Antibody recognition of a bacterial zinc-binding domain-containing protein

The target was a bacterial zinc-binding domain-containing protein, possibly a single domain of it, and the binder was an antibody Fv.

Target sequence: MAIYRDGLKIPTQIWEAAAMHQVVMVACNATGCRNRAVFDPHGLWGVFWKRGWDDSFGAAARRFYCRPCSSAAQRRVKRASMTALPVAAPVTHRLPAPDERAWKRFLERHRG

Starting binder: VH: QVQLVQSGAEVKKPGSSVKVSCKASGGSFSNREYSDSWVRQAPGQGLEWMGGILYVLDLINYAQKFQGRVTITADESTSTAYMELSSLRSEDTAVYYCARSGRHYVFFVWGQGTTVTVSS VL: DIQMTQSPSSVSTSVGDRVTITCRASQDIKNLLAWYQQKPGKAPKLLIYDASSLYSGVPSRFSGSGSGTDFTLTISTLQPEDFATYYCQQIRTLPLTFGGGTKVDIK

Folding the sequences together gives this model.
């Protein structure tokens, strides 16, 4: 089901961000924290797909913890959110490219 | 419904500066979910992107043509973005728009425009 | 920078006509292209994003197509309110760049 914001279709899953040519930001929402990571979604999809993890932004965000906040609190701080950013936004974290055949096969199943 | 309201028309002399404001009102989302850009249009001409802010990353980008003359800032407490253009020339006579985008650099809402006239 | 070349620069046409406007990018922009309508003295309005997706509230007589470097905006049956200037915009890389515009005038 397509989700719209401000009259525009937006991605809500990592694979949708990849298919829509956007990048994905993971941000810590702990009070006062500005820790963020911006990923190319294809590599991120590959990690989630290999592990069988739910790649919806809500579920995917729960796989992240904030290292600075966790060090300060001396426990894992998991206050992450995930959202898409414009393709022109700078990627800050790079993951290996996914298996291209697996990605294309996945797209064919989910596009129809 | 988000609206962008800009400051009024300005008449300036060559060599001076102009600062145009763009206040966002309405809507239910914080500014950090958006990007605000400045786009100008000289009389009878097309649209030219000058620069913008991507709020969530605190990232400001300028088109190279304006680098060094344009300063884009924002005040979160008043939901207002600013564009200041210095060392004005007659070629800077234009309508200056602010425009908002979200998940893309697709401008889904525009301010009404601010006419800046540079003449001696 | 990605240069956007729009054609024609103007067209004289009548209510009821099909109007086709093209936009060419100097390099591959995938589907990362938007179309805007601008009437004299007014700010532009978004029509189409991602090459072919119709913005909310835009009439279905507007459609977009293309990918890579060649894109088309089509108005299937021109209405009186459609006389305006149309701009394409690439959103793949900074600086964001627009086509030169196509003025659609009454014949």
């Amino acid at each position: 089901m397509a989700i719209y914001r401000d009259g525009l279709k937006i991605p809500t899953q990592i694979w949708e961000a990849a298919a829509m040519h956007q990048v994905v930001m993971v941000a810590c929402n702990a009070t006062g924290c500005r820790n963020r990571a911006v990923f190319d979604p294809h590599g991120l999809w590959g990690v989630f797909w290999k592990r069988g993890w739910d790649d919806s932004f809500g579920a995917a965000a729960r796989r992240f913890y904030c290292r600075p906040c966790s060090s300060a609190a001396q426990r894992r701080v998991k206050r992450a959110s995930m959202t898409a950013l414009p393709v022109a936004a700078p990627v800050t974290h790079r993951l290996p490219a996914p298996d291209e055949r697996a990605w294309k096969r996945f797209l064919e199943r989910h596009r129809g | 419904q988000v609206q962008l309201v800009q400051s009024g028309a300005e008449v300036k002399k060559p060599g001076s500066s102009v600062k145009v404001s763009c206040k966002a009102s309405g809507g239910s989302f914080s500014n950090r979910e958006y990007s605000d850009s400045w786009v100008r249009q000289a009389p009878g001409q097309g649209l030219e992107w000058m620069g913008g802010i991507l709020y969530v990353l605190d990232l400001i980008n300028y088109a190279q043509k304006f680098q060094g003359r344009v300063t884009i800032t924002a005040d979160e407490s008043t939901s207002t973005a600013y564009m200041e253009l210095s060392s004005l020339r007659s070629e800077d006579t234009a309508v200056y728009y602010c425009a908002r985008s979200g998940r893309h650099y697709v401008f889904f809402v525009w301010g009404q425009g601010t006419t800046v006239t540079v003449s001696s | 920078d990605i240069q956007m070349t729009q054609s024609p620069s103007s067209v004289s046409t009548s209510v009821g006509d099909r109007v086709t406007i093209t936009c060419r990018a100097s390099q591959d922009i995938k589907n990362l292209l938007a179309w805007y309508q601008q009437k004299p003295g007014k700010a532009p309005k978004l029509l189409i994003y991602d090459a072919s997706s119709l913005y909310s509230g835009v009439p279905s007589r507007f459609s977009g197509s293309g990918s890579g470097t060649d894109f088309t905006l089509t108005i299937s049956t021109l209405q009186p309110e459609d006389f305006a200037t149309y701009y394409c915009q690439q959103i793949r890389t900074l600086p964001l760049t627009f086509g030169g515009g196509t003025k659609v005038d009454i014949k």

The site brought together the target's N-terminal stretch from Y4 to P11, the patch M20, H21, Q22 and M25, the group R34, R36 and V38, and a nonpolar run from A84 to P90. Binder residues carry H: for the heavy chain or L: for the light chain, and target residues have no prefix. Numbering is sequential along each chain.

All structures and binding outcomes here were predicted by a computer model, and none was measured. Each mutant was built from and compared with the parent sequence, meaning the best design up to that point.

1. Introduced into the binder, H:L57A + L:Y49W gave a predicted affinity that was compromised. In CDR-H2, leucine had rested against V38 and L85, whereas alanine kept L85 and made a backbone hydrogen bond to R36 but lost V38. In the light framework, tryptophan still covered L8 and K9 but lacked tyrosine's hydrogen bond to the K9 backbone. The salt bridge from H:D58 to R34 also disappeared. Either mutation could have been responsible, and neither was kept.

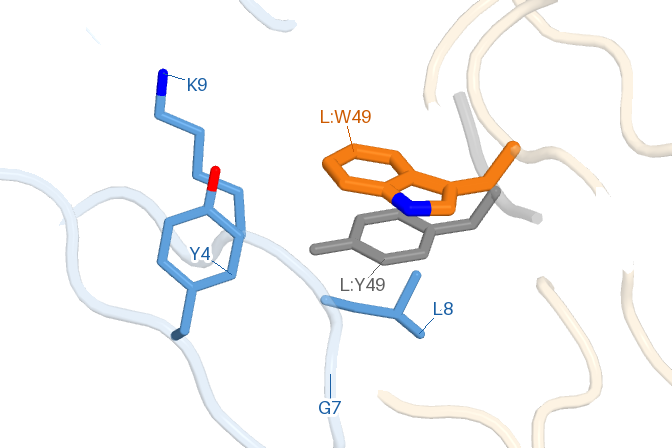
L:Y49W beside Y4, G7, L8 and K9, with the old side chain gray, the new one orange and the target's residues blue. These views use one predicted model apiece and draw its polar contacts as dashes; the text counts only contacts that most of the models share.

2. Put simply, L:K30Y was predicted to make the binder stick just as before. Lysine and tyrosine both lay against H21 from CDR-L1, suggesting that this contact needed neither a charge nor a ring. The parent sequence was retained.

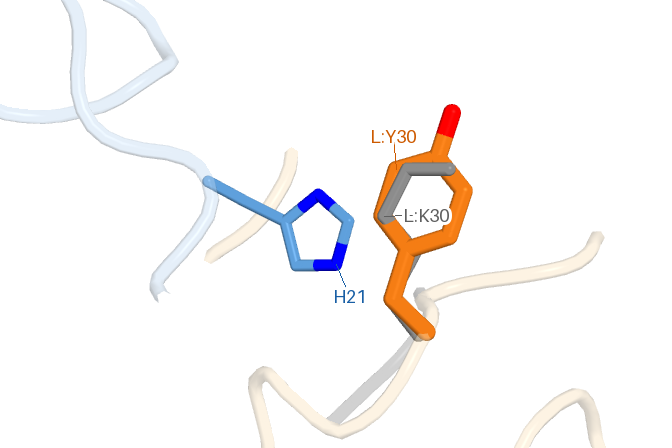
L:K30Y beside H21.

3. With the parent sequence as the baseline, H:F108Y left predicted affinity level. Either ring at this CDR-H3 position sat against D6 and L8, and the added hydroxyl found no hydrogen-bonding partner on the target. H:E33 exchanged its salt bridge with R5 for contact with T83, at no evident net cost. The mutation was not adopted.

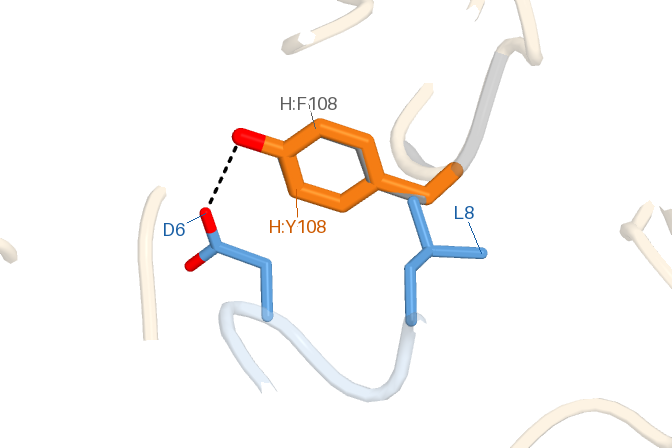
H:F108Y beside D6 and L8.

4. Once introduced, H:L54D + H:Y105E gave a predicted affinity that was severely compromised. The model could no longer place the binder reliably. In the parent sequence, H:L54 in CDR-H2 had grazed P86 and A89, while H:Y105 in CDR-H3 lay on P86 and A88. Two carboxylates facing this nonpolar run would probably shed water with little compensation, although their separate effects were unknown. Both were discarded.

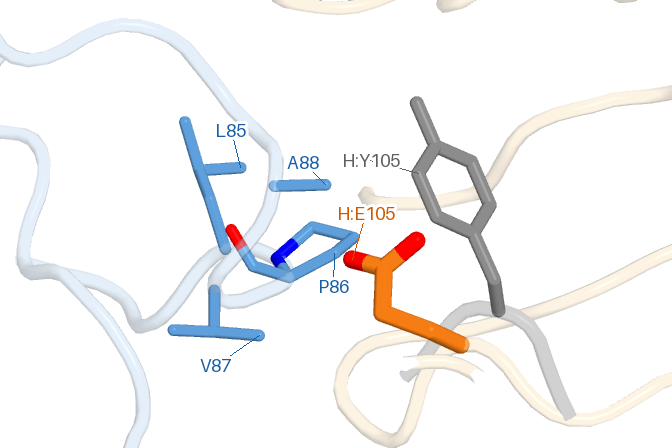
H:Y105E near L85, P86, V87 and A88, with the mutant laid onto the earlier design's pose.

5. In plain terms, H:F29S left the modelled binder sticking about as tightly as before. Neither residue at this CDR-H1 position made lasting contact with the target, which probably explained why so large a change in size went unnoticed. The parent sequence stood.

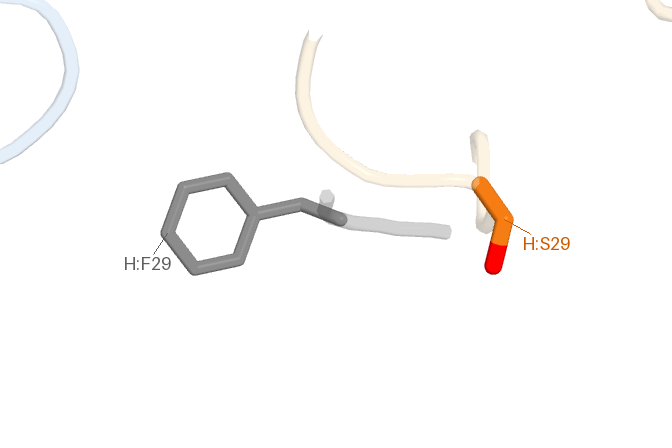
H:F29S, with the old binder laid onto the new pose and no target residue close enough to be drawn.

6. Measured against the parent sequence's predicted affinity, H:L57P + L:Y49D brought a steep fall. No dependable binding arrangement emerged. Proline replaced the leucine that met V38 and L85 and may have distorted CDR-H2. Aspartate removed the ring that covered L8 and K9, along with the hydroxyl that could reach the K9 backbone. The damage could not be divided between them, and both were dropped.

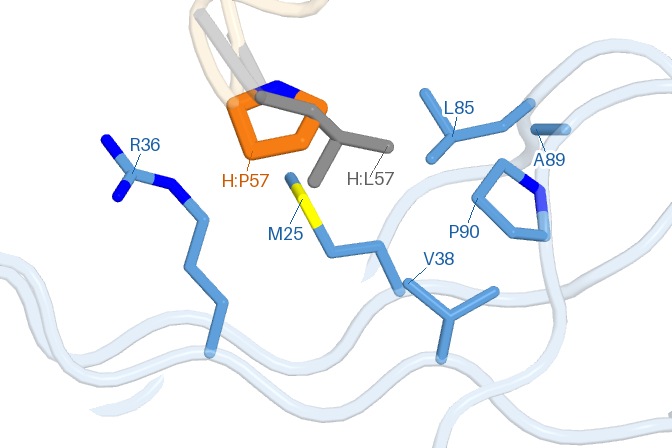
H:L57P near M25, R36, V38, L85 and P90, with the mutant laid onto the earlier design's pose.

7. Placed in the binder, H:R32W gave a computed affinity that was reduced. The CDR-H1 arginine had sat close to the like charges of R34 and R36, and tryptophan removed that apparent repulsion without finding a stable contact of its own. The contacts did not explain the loss, and arginine stayed.

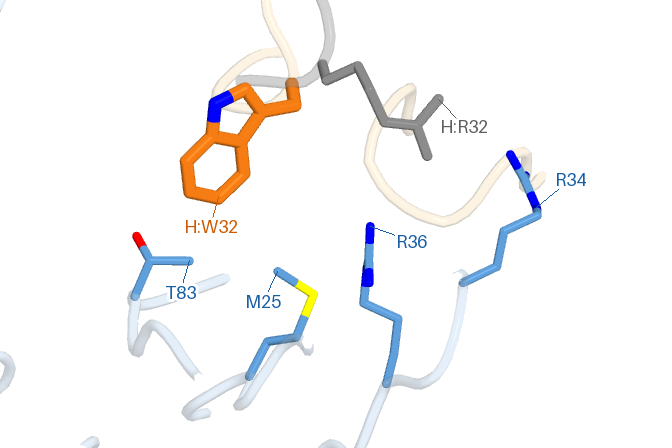
H:R32W near M25, R34, R36 and T83.

8. Simply put, H:E33F + L:L32V was predicted to make the binder stick less tightly. Phenylalanine in CDR-H1 touched T83 but gave up glutamate's salt bridge with R5. The shorter valine in CDR-L1 kept H21 but no longer reached V87, and H:D58 lost its pairing with R34. New hydrogen bonds from CDR-H3 to Q22 and K9 apparently did not compensate. Neither mutation was tested alone or carried forward.

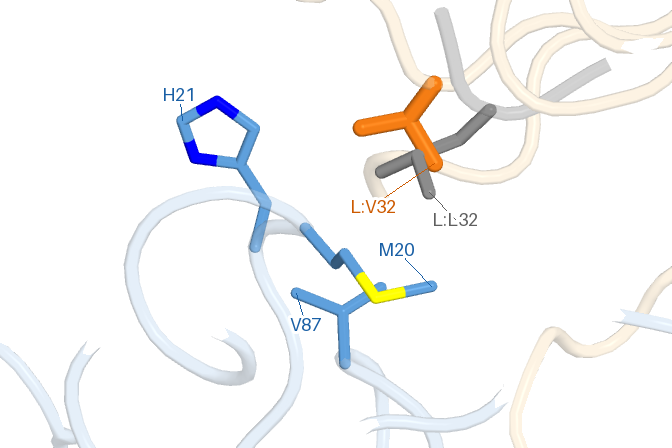
L:L32V beside M20, H21 and V87.

9. Relative to the parent sequence, L:N31L kept predicted affinity at baseline. Asparagine had only brushed H21 from CDR-L1, and leucine merely brushed H21 and R111. The position seemed too peripheral for extra hydrophobic surface to pay off, and the mutation was set aside.

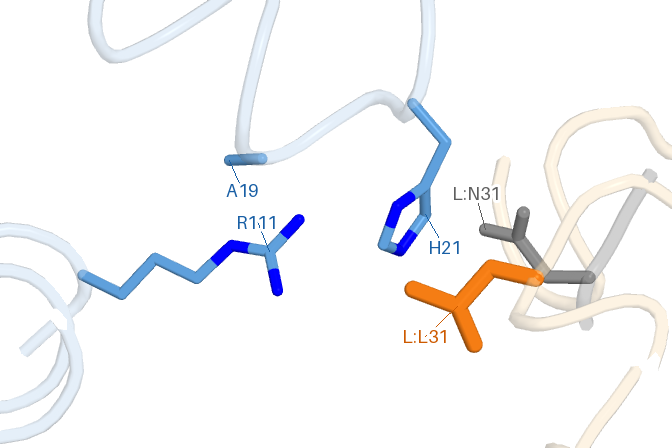
L:N31L near A19, H21 and R111.

10. Introduced together, H:V56M + H:R103L gave a predicted affinity that was conserved. Methionine in CDR-H2 reproduced valine's contacts with M25 and L85 and its backbone hydrogen bond to R36. In CDR-H3, arginine had touched I10 and hydrogen-bonded to T83 while lying near the like charge of R5. Leucine instead met A84 and L85, with a backbone hydrogen bond to Q22. Contacts with V38 and V87 were lost elsewhere, so gains and losses may have cancelled. The parent sequence was unchanged.

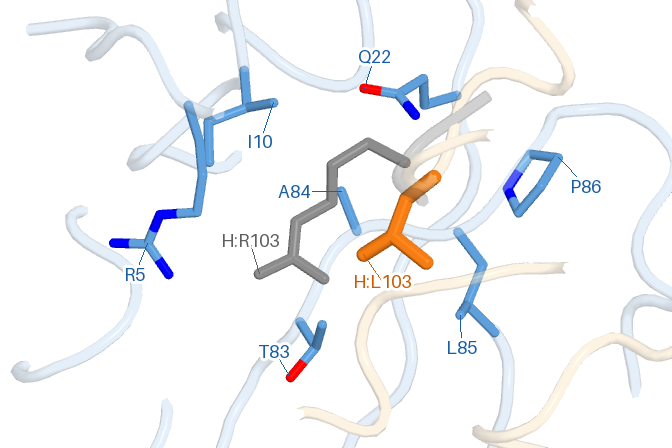
H:R103L among R5, I10, Q22, T83, A84 and L85.

11. Put plainly, H:L57F was predicted to make the binder stick far less tightly. Phenylalanine kept leucine's contacts with V38 and L85 and even added R36 and P90. However, H:R103 lost its hydrogen bond to T83 and L:L32 lost V87. The rigid ring may have shifted the whole Fv, so that touching more residues locally meant a poorer fit overall. Leucine was kept.

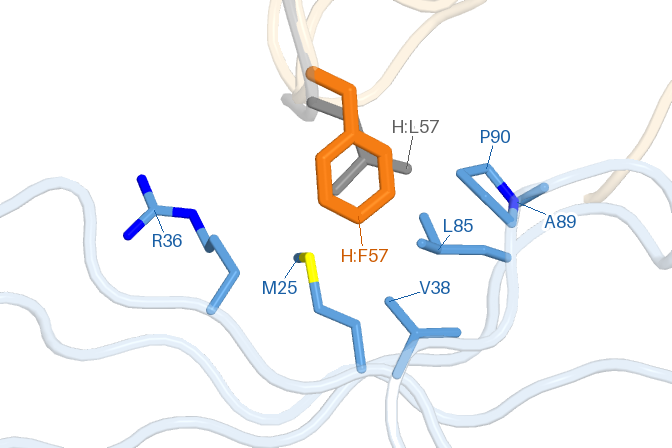
H:L57F among M25, R36, V38, L85 and P90.

12. Taking the parent sequence as the baseline, H:R103Q raised predicted affinity. Glutamine kept the contact with I10, added A84 and gave up the hydrogen bond to T83, while H:L57 gained contact with R36. A plausible reason was that a smaller polar side chain fitted here without setting a positive charge beside R5. This mutant became the parent sequence.

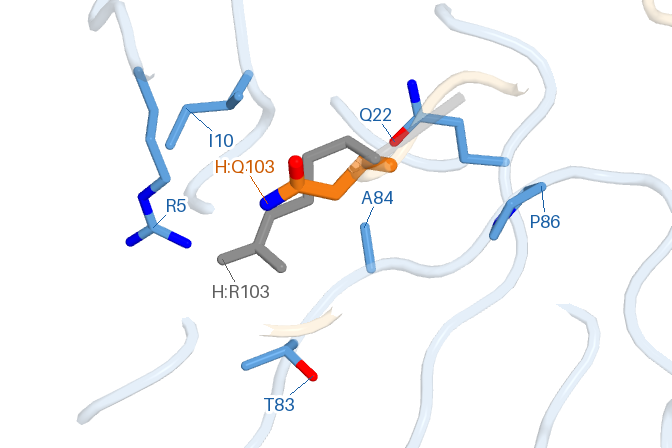
H:R103Q among R5, I10, Q22, T83 and A84.

13. Built into the binder, H:L54I + L:I91L gave a predicted affinity that was weakened. Before and after, the CDR-H2 residue only skimmed A89 and the CDR-L3 residue only skimmed V87. The visible change was at H:L57, which lost R36 and V38. Altered side-chain branching may have displaced that leucine indirectly, but neither mutation could be singled out. Both were left behind.

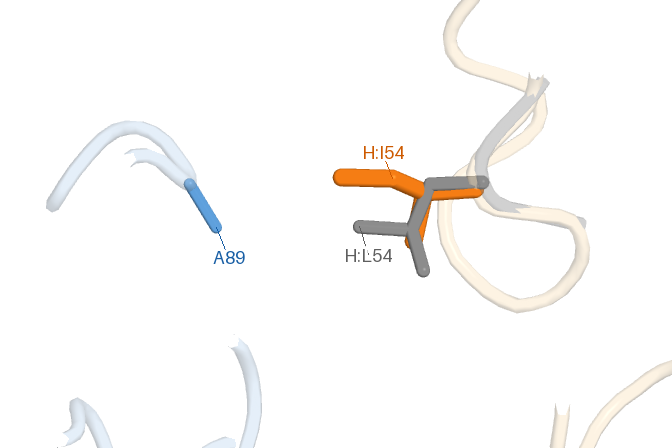
H:L54I near A89.

14. In short, H:V56A + H:G102R was predicted to make the binder stick more tightly. Alanine kept valine's contact with M25, lost L85 and restored a backbone hydrogen bond to R36. Glycine in CDR-H3 had scarcely reached P86, whereas arginine lay along R5, D6 and L8 and formed a salt bridge with D6. H:L54 also settled against P86, and H:Q103 gained P11 and L85. Both loops seemed better seated, though the gain could be credited only to the pair. Both mutations entered the parent sequence.

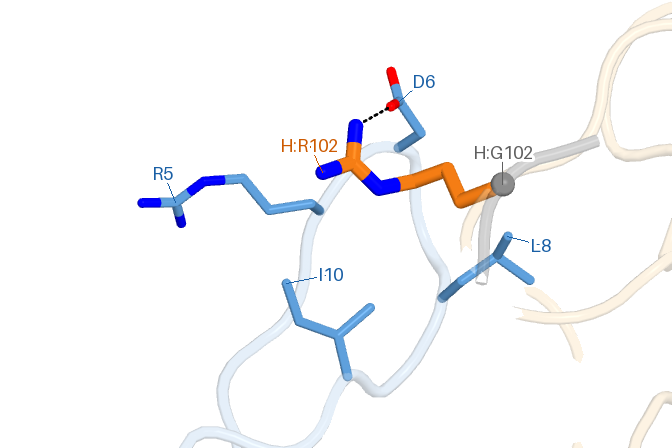
H:G102R beside R5, D6, L8 and I10.

15. Compared with the parent sequence, H:Q103Y + H:V106W lowered predicted affinity. Glutamine had hydrogen-bonded to the K9 backbone and nestled among I10, P11, Q22, A84 and L85. Tyrosine met only T83 and A84, with a backbone hydrogen bond to Q22. Tryptophan pressed on L8, which valine had hardly reached, but H:R102 lost L8 and H:A56 lost its bond to R36. Two large rings may together have crowded CDR-H3, and neither was retained.

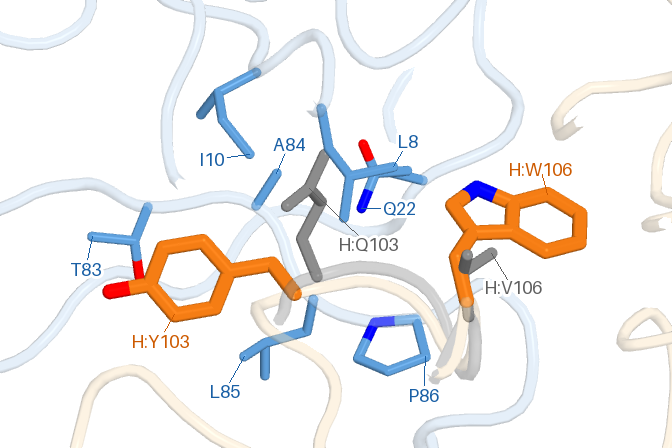
H:Q103Y + H:V106W among L8, I10, Q22, T83, A84 and L85.

16. On introduction, H:Q103D gave a computed affinity that was essentially conserved. Aspartate gave up K9, I10, P11 and L85, stayed against Q22 and A84, and hydrogen-bonded to Q22 through both side chain and backbone. Glutamine's particular contacts therefore seemed replaceable by those of another compact polar residue without positive charge. Glutamine remained in the parent sequence.

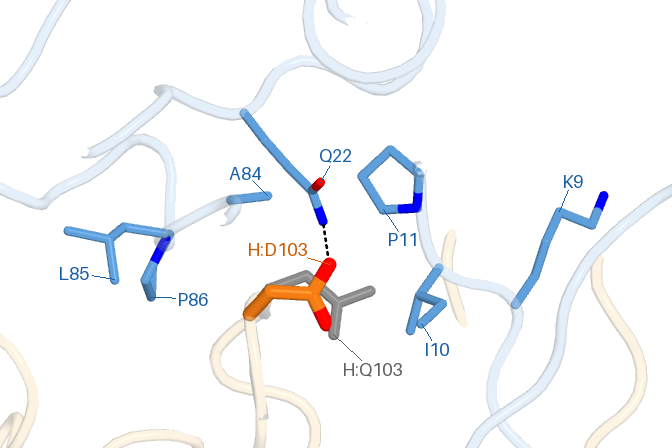
H:Q103D among K9, I10, P11, Q22, A84 and L85.

17. Put simply, H:R102A was predicted to leave the binder sticking much as before. Alanine lost the salt bridge with D6 and the contact with R5 and only grazed L8, while H:Q103 lost K9, P11 and Q22. In possible compensation, H:E33 paired with R5 again and H:H104 met L8. Arginine thus appeared dispensable, and the gain in mutant 14 may have come from H:V56A or simply from replacing a flexible glycine. The parent sequence was retained.

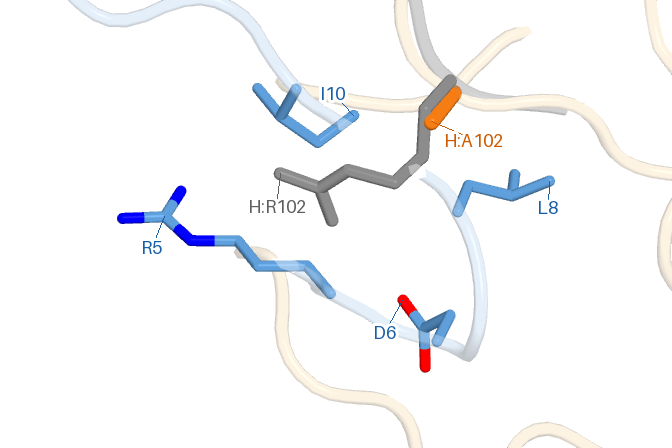
H:R102A near R5, D6, L8 and I10.

The best design overall was mutant 14, which carried H:V56A + H:G102R + H:R103Q. Its interface was modelled with confidence, and it was predicted to bind better than the starting Fv.

Final binder: VH: QVQLVQSGAEVKKPGSSVKVSCKASGGSFSNREYSDSWVRQAPGQGLEWMGGILYALDLINYAQKFQGRVTITADESTSTAYMELSSLRSEDTAVYYCARSRQHYVFFVWGQGTTVTVSS VL: DIQMTQSPSSVSTSVGDRVTITCRASQDIKNLLAWYQQKPGKAPKLLIYDASSLYSGVPSRFSGSGSGTDFTLTISTLQPEDFATYYCQQIRTLPLTFGGGTKVDIK

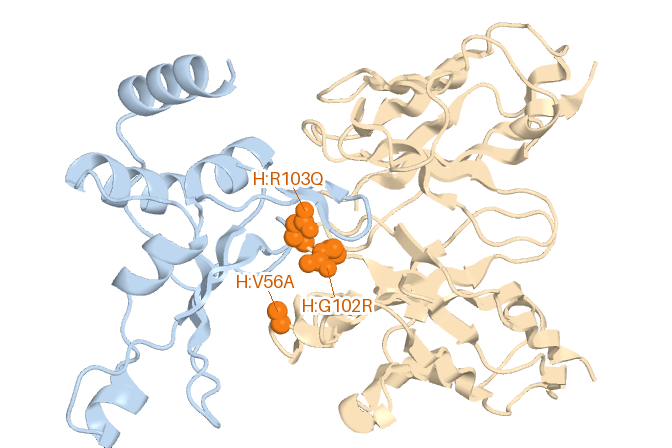
The whole final complex, with the target pale blue, the binder pale orange and the side chains that differ from the start shown as orange spheres.

The predictions favored a binder that covered the target's nonpolar surface with well-fitted side chains. Leucine at H:57 lay among M25, R36, V38, L85 and P90, and every mutant that replaced it fared worse. Beside it, alanine sufficed at H:56, where the backbone supplied the bond to R36, and H:D58 offered an acid to R34 and R36. H:L54 and H:Y105 covered the run from L85 to A88. Along the N-terminal stretch, tyrosines at H:34, L:49 and L:55 provided hydrogen bonds to D6 and K9, and either phenylalanine or tyrosine served at H:108.

The clearest preference was for a compact polar residue at H:103, glutamine or aspartate, in place of arginine near R5. H:102 accepted arginine or alanine, while the changes tried at H:29, L:30 and L:31 made little difference. The predictions argued against phenylalanine at H:57 and tryptophan at H:32 and, on the evidence of paired mutations only, against acids facing the nonpolar run, loss of the tyrosine at L:49 and added aromatic bulk at H:103 and H:106.